Mutating a minibinder against N-(5'-phosphoribosyl)anthranilate isomerase

The target, from Alcaligenaceae: MRTRVKICGLTREQDIASAVQAGADAIGFVFYPASKRHVDPARAAQLRREVPAFVDVVALFVNPRPDEVQAVLDHVAPDLLQFHGDETPQDCGRYGRRYLRAFRAGAPGLDSAAGLAAACRQYADAAGWLFDSYSAGYGGSGQGFDHGLLAGVQADPASCAIVLAGGLHPGNVADAVRAVRPWAVDVSSGVEDAPGIKSAGKIRQLMAAIKSVDQVAR

The starting binder and first parent sequence: MTIKEIRRDLGVLVSKYSREELADEFYEQLKESGIADKLSDEELEEALEDFKDFYEYTKYIAEDI

Backbone model:
């Protein structure tokens, strides 16, 4: 099965082109004002024009107000929403749109396979569950998380599609895909030259590493 | 006001101000409100340290996202 790829935190037309040409299945825009990758709805609408058919546009939020989400729905028309903060199932479901729910694996209450699986089940209507890392030191270097925490999610046939994130880059993604066999991977800083500035070369290296694993794995 | 709304507002503040600037303002607000007078020195130090930890976590999220 082919591993899908989302490249997140796009801020420039040329980087969208690089991601699409390399074979990304989805691209993400960040609507969290504190992020160095933040774009406002008007800018994201301009960038969206560069995204061709069959590439999903994902809008990422962290604890947004409802009017902020509605503005993005109205002006950008994303294919999926992504909730990466403290959003409840009600918060995520209120817009009637497909969404990804992010979990910081290793955070309090999410630091065991059973705990993580129980938390995920509250979001059974999500289009996928995205697993990001958690840094107890708050100075995270883009490090991954113990993928053993996914055992409970992986054992349950009712689980949503797994989107693996958390410090993925060309040097580690092959091992992560081999170990987890996720539906998709999500990469942001691991293919950047600076926050919000993608490297076409790193994107190509990432895609090649994933393709190598997919071709061998049966 | 919910914890989600508070975290959103702090996300904006940490993008504009340093840890030291916000910790100083937090301390001044504790003094101006009279809360600092009701705290032991240990409780005040703990409150300031908790605020700095929350700033660092909020900044980590902003840098990660």
């Amino acid at each position: 099965m082919r591993t899908r790829v989302k490249i997140c935190g796009l801020t420039r037309e040329q980087d969208i082109a690089s991601a699409v040409q390399a074979g990304a299945d989805a691209i993400g825009f960040v609507f969290y004002p504190a992020s160095k990758r933040h774009v406002d709805p008007a800018r994201a609408a301009q960038l969206r024009r560069e995204v061709p058919a069959f590439v999903d546009v994902v809008a990422l939020f962290v604890n947004p107000r409802p009017d902020e989400v509605q503005a993005v729905l109205d002006h950008v028309a994303p294919d999926l929403l992504q909730f990466h903060g403290d959003e409840t199932p009600q918060d995520c479901g209120r817009y009637g749109r497909r969404y990804l729910r992010a979990f910081r694996a290793g955070a309090p209450g999410l630091d065991s396979a059973a705990g993580l699986a129980a938390a995920c089940r509250q979001y059974a209507d999500a289009a996928g569950w995205l697993f990001d890392s958690y840094s107890a030191g708050y100075g995270g270097s883009g490090q991954g998380f113990d993928h053993g925490l996914l055992a409970g999610v992986q054992a349950d046939p009712a689980s949503c599609a797994i989107v693996l994130a958390g410090g993925l880059h060309p040097g580690n993604v092959a091992d992560a895909v081999r170990a987890v066999r996720p539906w998709a991977v999500d990469v942001s800083s691991g293919v950047e030259d600076a926050p919000g500035i993608k490297s076409a070369g790193k994107i190509r290296q990432l895609m090649a590493a994933i393709k190598s694993v997919d071709q061998v794995a049966r | 006001m919910t914890i989600k709304e508070i975290r959103r507002d702090l996300g904006v503040l940490v993008s504009k101000y340093s840890r030291e600037e916000l910790a100083d303002e937090f301390y001044e607000q504790l003094k101006e409100s009279g809360i600092a007078d009701k705290l032991s020195d240990e409780e005040l130090e703990e409150a300031l340290e908790d605020f700095k930890d929350f700033y660092e976590y909020t900044k980590y999220i902003a840098e990660d996202i």

All structures and binding effects described here are computed predictions, not measurements.

1. In the binder's first helix, Arg7 forms a salt bridge with target Asp86, and Arg8 lies against target Asn63, Pro64 and the like-charged Arg65. In its third helix, Asp64 pairs with target Arg104 but sits near target Asp132. If the parent sequence acquires R7K+R8K+D64T, which way does binding move? Prediction: Probably nowhere, and the parent stays. Lys7 keeps the salt bridge, Lys8 pairs with target Glu68, and Thr64 makes little contact. The binder shifts toward the target's Tyr32–Ala34 loop and away from its Tyr138, so gains and losses may cancel.

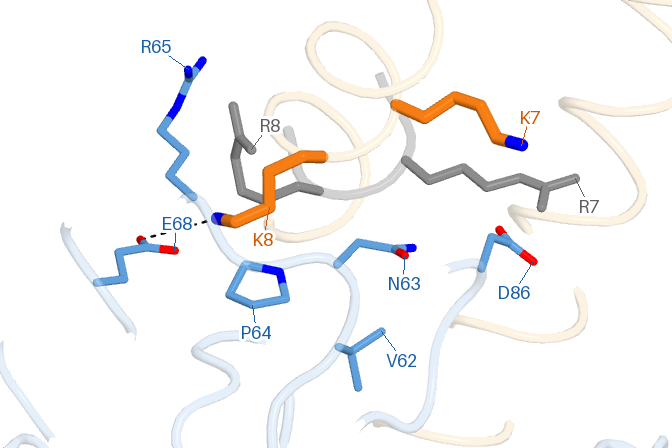
R7K and R8K (old side chains gray, new orange) with target residues in blue, including Arg65, Glu68 and Asp86. Dashes in these pictures mark polar contacts in a single prediction; the description keeps to bonds found in a majority of the models.

2. Binder Lys4 pairs with target Asp91, binder Tyr57 packs against target Tyr134 and Tyr138, and the backbone of binder Glu63 hydrogen-bonds to target Arg37. Claim: K4V+Y57L+E63F is a better binder than the parent sequence. Agree or disagree? Prediction: Disagree; it binds worse, with no reliable placement on the target. Losing a salt bridge and an aromatic ring together may be responsible.

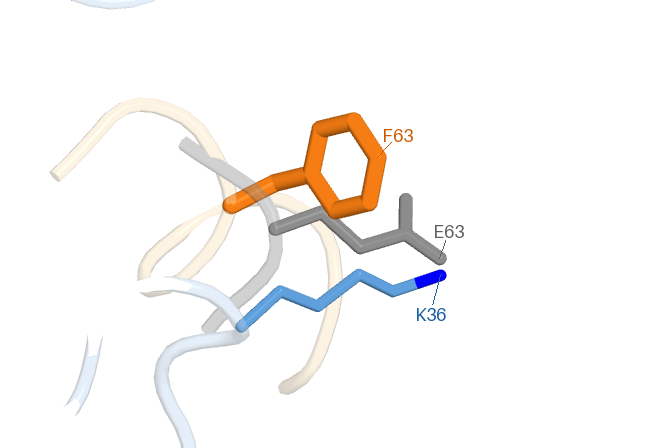
E63F beside target Lys36.

3. Binder Glu56 rests on target Tyr138, and binder Thr58 grazes target Tyr32. The binder's last residue, Ile65, nestles among target Val30, Tyr32, Leu60 and His84. Does E56Q+T58I+I65F outperform the parent sequence? Prediction: No, it underperforms, and its position becomes uncertain. A rigid phenyl ring may fit that pocket poorly, though either of the other mutations could be the cause.

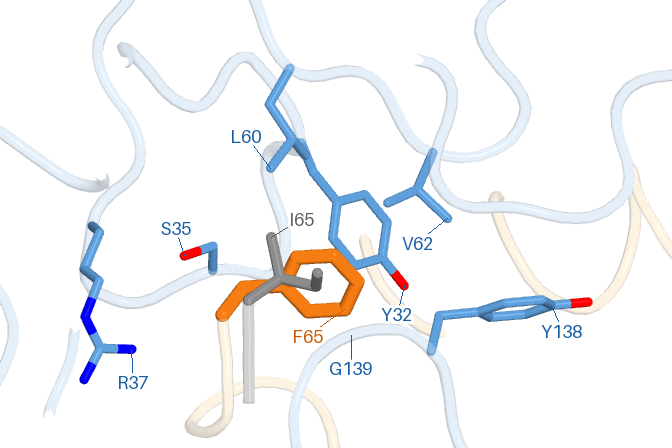
I65F among target Tyr32, Arg37, Leu60 and Val62.

4. E56A+D64T replaces the binder glutamate that meets target Tyr138 and the aspartate paired with target Arg104. Is this variant expected to keep, gain or lose binding? Prediction: It is likely to lose binding, and no clear pose emerges. D64T is tolerated in variant 1, so either Ala56 is costly or the lysines there compensate.

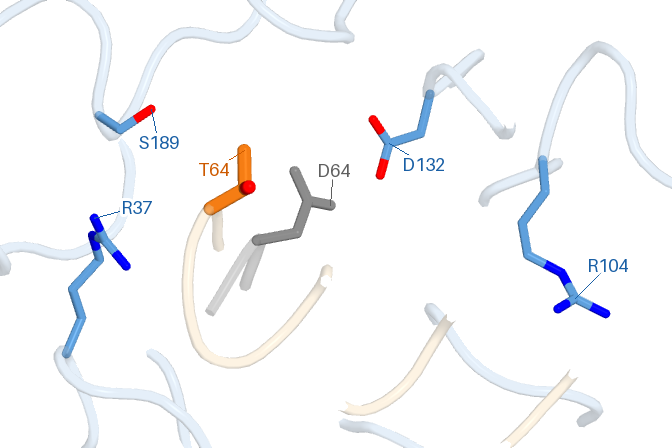
D64T with target Arg37, Arg104, Asp132 and Ser189.

5. Binder Arg8 lies near target Arg65, binder Ile61 leans on target Arg104, and binder Ile65 occupies the pocket by target Leu60. Where would R8Y+I61S+I65R take binding? Prediction: It most likely stays flat, so the mutations are dropped. In a shifted pose, Tyr8 hydrogen-bonds to target Glu68, while Ser61 hardly reaches the target. The binder's new Arg65 pairs with target Asp132 and Asp186 but approaches target Lys6. Lost packing and like-charge repulsion may offset the new polar bonds.

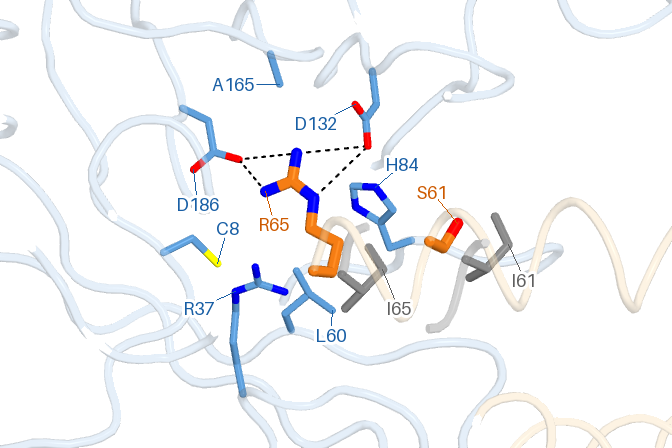
I65R and I61S with target Leu60, His84, Asp132 and Asp186.

6. Binder Glu56 contacts target Tyr138, binder Thr58 only brushes target Tyr32, and binder Asp64 sits between target Arg104 and Asp132. Claim: E56D+T58L+D64N improves on the parent sequence. Agree or disagree? Prediction: Agree, it binds far better and becomes the new parent. Leu58 packs against target Tyr32, while Asp56 and Asn64 make only glancing contact. The binder repositions, bringing its Gly11, Val12 and Phe54 onto target Tyr32, Pro33 and Asp86, respectively. Added hydrophobic packing and the removal of a negative charge near target Asp132 may both help. The move toward the Tyr32 loop is probably not enough alone, since variants 1 and 5 share it.

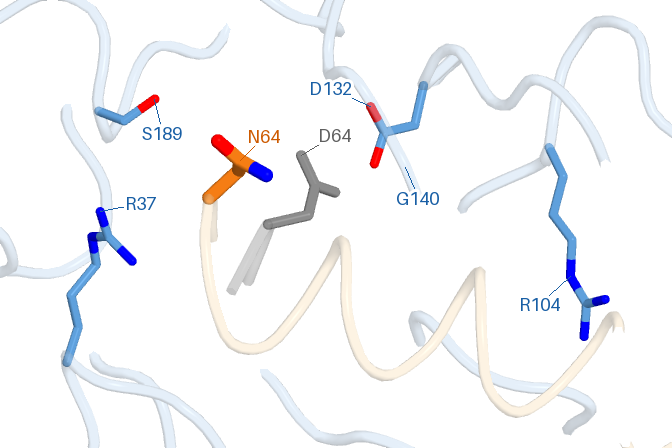
D64N with target Arg37, Arg104, Asp132 and Ser189.

7. Binder Val14 skims target Tyr32 and Ala34, and binder Leu58 rests against that same tyrosine. Does V14I+L58V outperform the parent sequence? Prediction: No, it binds worse. Val58 still meets target Tyr32, and Ile14 remains peripheral, so the contacts explain little. Valine branches next to the backbone and may suit this helix less well than leucine.

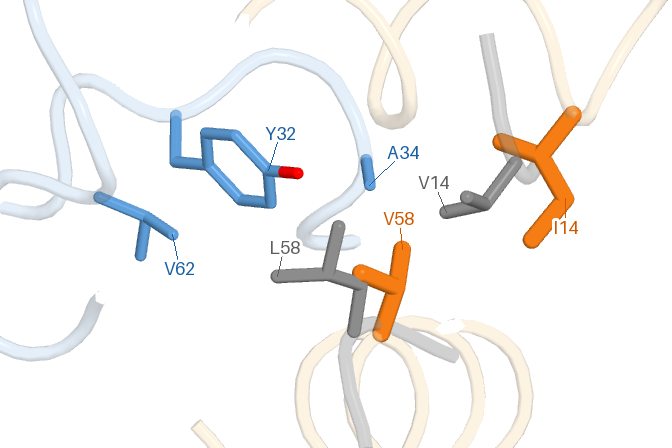
L58V and V14I with target Tyr32, Ala34 and Val62.

8. Binder Tyr57 now hydrogen-bonds to target His84 and packs against target Arg104. Binder Ala62 sits on target Ala34 and shares a backbone hydrogen bond with target Lys36. Should Y57I+A62L keep, gain or lose binding? Prediction: A large loss is likely, with no dependable pose. Isoleucine cannot supply tyrosine's hydrogen bond, and leucine may be too bulky where the backbones approach so closely.

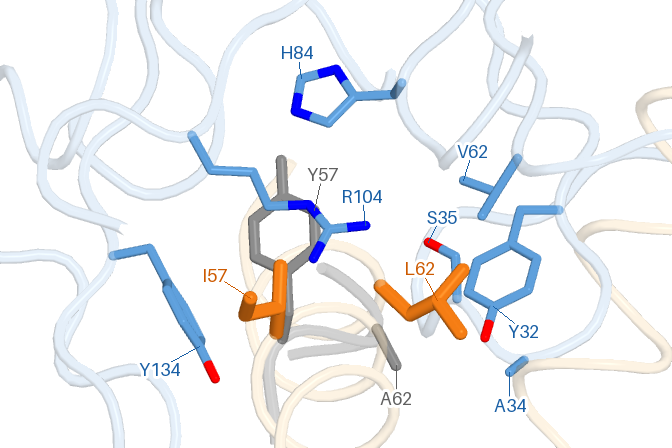
A62L and Y57I, laid onto the parent's pose, with target Ala34, His84 and Arg104.

9. Binder Lys4 pairs with target Asp91, and binder Asp53 lightly touches target Tyr134 and Ala136. Binder Tyr60 hydrogen-bonds to target Asp132 and lines the target's Gly140–Gly142 stretch. If the parent sequence acquires K4T+D53W+Y60S, which way does binding move? Prediction: Sharply downward, and the binder has no well-defined position. Threonine cannot form the salt bridge, serine lacks tyrosine's reach, and tryptophan adds bulk; any of these could contribute.

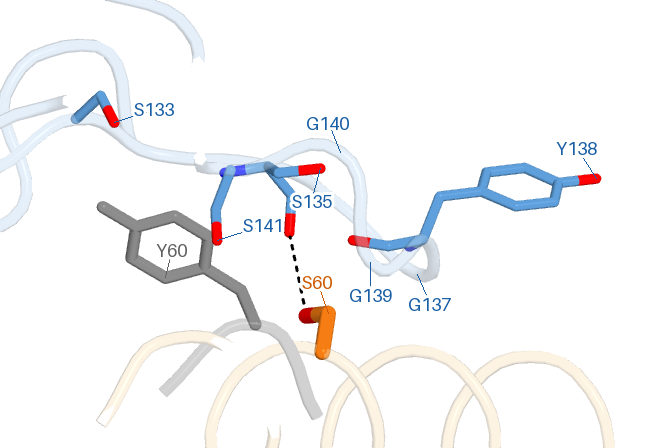
Y60S with target Ser133, Ser135, Gly140 and Ser141.

10. Binder Asp53 has only faint contact with target Tyr134 and Ala136, and binder Glu63 holds target Arg37 through its backbone. Claim: D53S+E63K is a better binder than the parent sequence. Agree or disagree? Prediction: Disagree; it binds far worse and cannot be placed with confidence. The parent's direct contacts hardly account for this. Charge may: two acids disappear and a lysine arrives at a surface bearing target Lys36, Arg37 and Arg104.

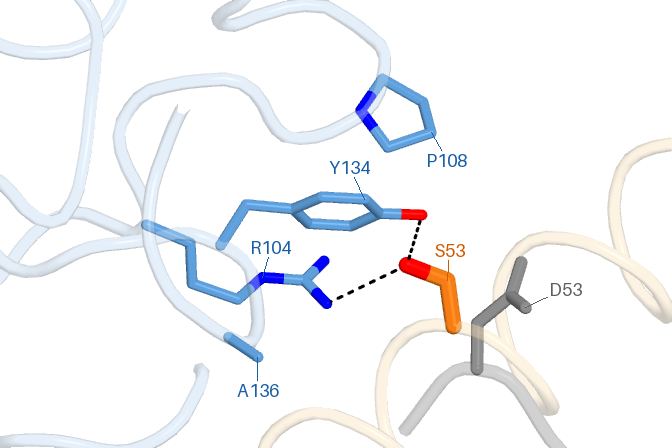
D53S with target Arg104, Tyr134 and Ala136.

11. Binder Phe54 packs against target Asp86, and binder Leu58 against target Tyr32. Does F54L+L58I outperform the parent sequence? Prediction: No, it falls far short, and the pose is unresolved. Both positions stay hydrophobic, which suggests that shape matters: leucine lacks the broad ring, and isoleucine, like valine, branches next to the backbone.

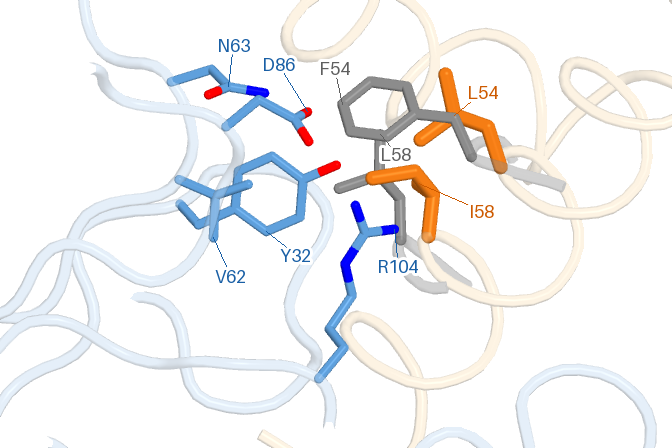
F54L and L58I with target Tyr32, Val62 and Asp86.

12. Binder Arg8 lies along target Asn63 and Arg65, and binder Tyr60 hydrogen-bonds to target Asp132. Is R8Q+Y60F expected to keep, gain or lose binding? Prediction: It is likely to lose a great deal, with no trustworthy pose. Position 8 accepts other residues in variants 1 and 5, so suspicion falls on the missing tyrosine hydroxyl, although Y60F is not tested alone.

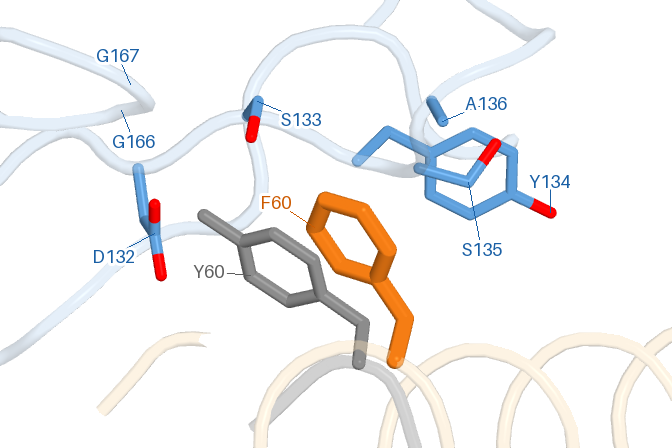
Y60F with target Asp132, Ser133, Tyr134 and Gly166.

13. Binder Leu13, in the first helix, and Gln29, in the second, have no consistent contact with the target. Where would L13K+Q29R take binding? Prediction: Upward, and this variant becomes the parent sequence. Neither new side chain engages the target steadily, so their contacts do not explain the gain. The added positive charges might stabilize the acid-rich binder itself.

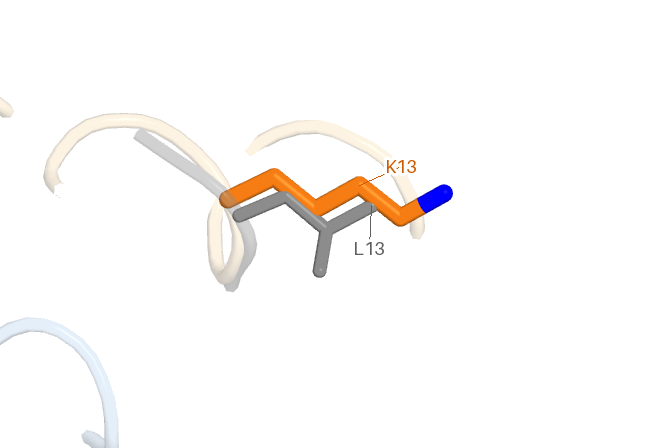
L13K, with no target residue close enough to be drawn.

14. Binder Tyr57 hydrogen-bonds to target His84, binder Leu58 now only skims target Tyr32 and Val62, and binder Ile61 packs against all three. Claim: Y57N+L58I+I61M improves on the parent sequence. Agree or disagree? Prediction: Disagree; it binds worse. Asn57 hydrogen-bonds to target Arg104 instead, Ile58 meets target Tyr32, and Met61 trades that tyrosine for Arg104. Elsewhere, binder Arg7 and Asp53 lose their salt bridges to target Asp86 and Arg104, and binder Ser15 loses its hydrogen bond to target Ala34. These losses probably outweigh the new contacts.

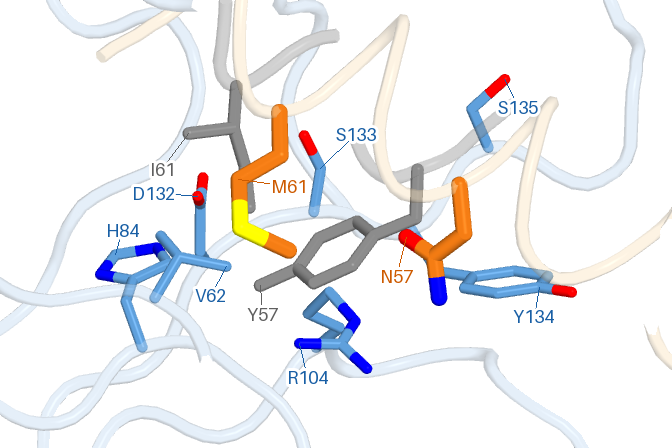
Y57N and I61M with target Val62, His84, Arg104 and Tyr134.

15. Binder Leu58 lies at the edge of target Tyr32 and Val62, while binder Asn64 brushes target Arg37, Ser188 and Ser189. Does L58Y+N64D outperform the parent sequence? Prediction: No, it underperforms, and the parent stays. Tyr58 packs against target Val62 and hydrogen-bonds to target Asn63, but the restored Asp64 finds no salt bridge. Binder Arg8 also comes close to target Arg65. That repulsion, or an unpaired charge at position 64, may cancel more than the tyrosine adds.

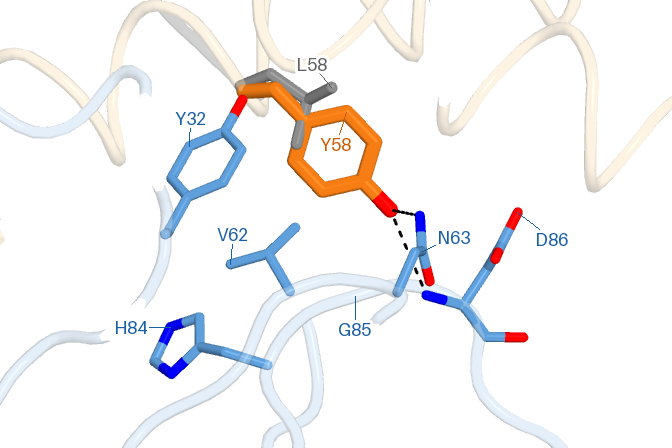
L58Y with target Tyr32, Val62, Asn63 and His84.

The best design is variant 13, which carries L13K+Q29R+E56D+T58L+D64N and is predicted to bind far better than the start: MTIKEIRRDLGVKVSKYSREELADEFYERLKESGIADKLSDEELEEALEDFKDFYDYLKYIAENI

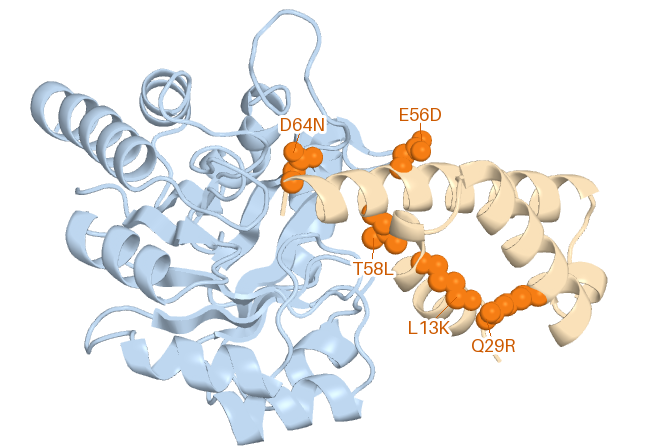
The final complex, with the target pale blue, the binder pale orange and side chains that differ from the start as orange spheres.

What does this target want from a binder? The predictions favor an interface carried by the first and third helices, though the mutations all come in groups, so individual preferences are inferred. In the first helix, positive side chains at 4 and 7 pair with target Asp91 and Asp86, while Gly11, Val12 and Ser15 fit against the target's Tyr32–Ala34 loop.

In the third helix, the predictions favor tyrosines at 57 and 60, hydrogen-bonding to target His84 and Asp132, and an aromatic ring at 54 against target Asp86. Leucine at 58 and isoleucine at 61 suit the patch formed by target Tyr32 and Val62, and a small residue at 62 lets the backbones meet. Acids at 53 and 63 pair with target Arg104 and Lys36, while neutral asparagine appears to suit 64.

The predictions argue against removing those rings, hydroxyls or paired charges, adding bulk at 62, or placing valine or isoleucine at 58.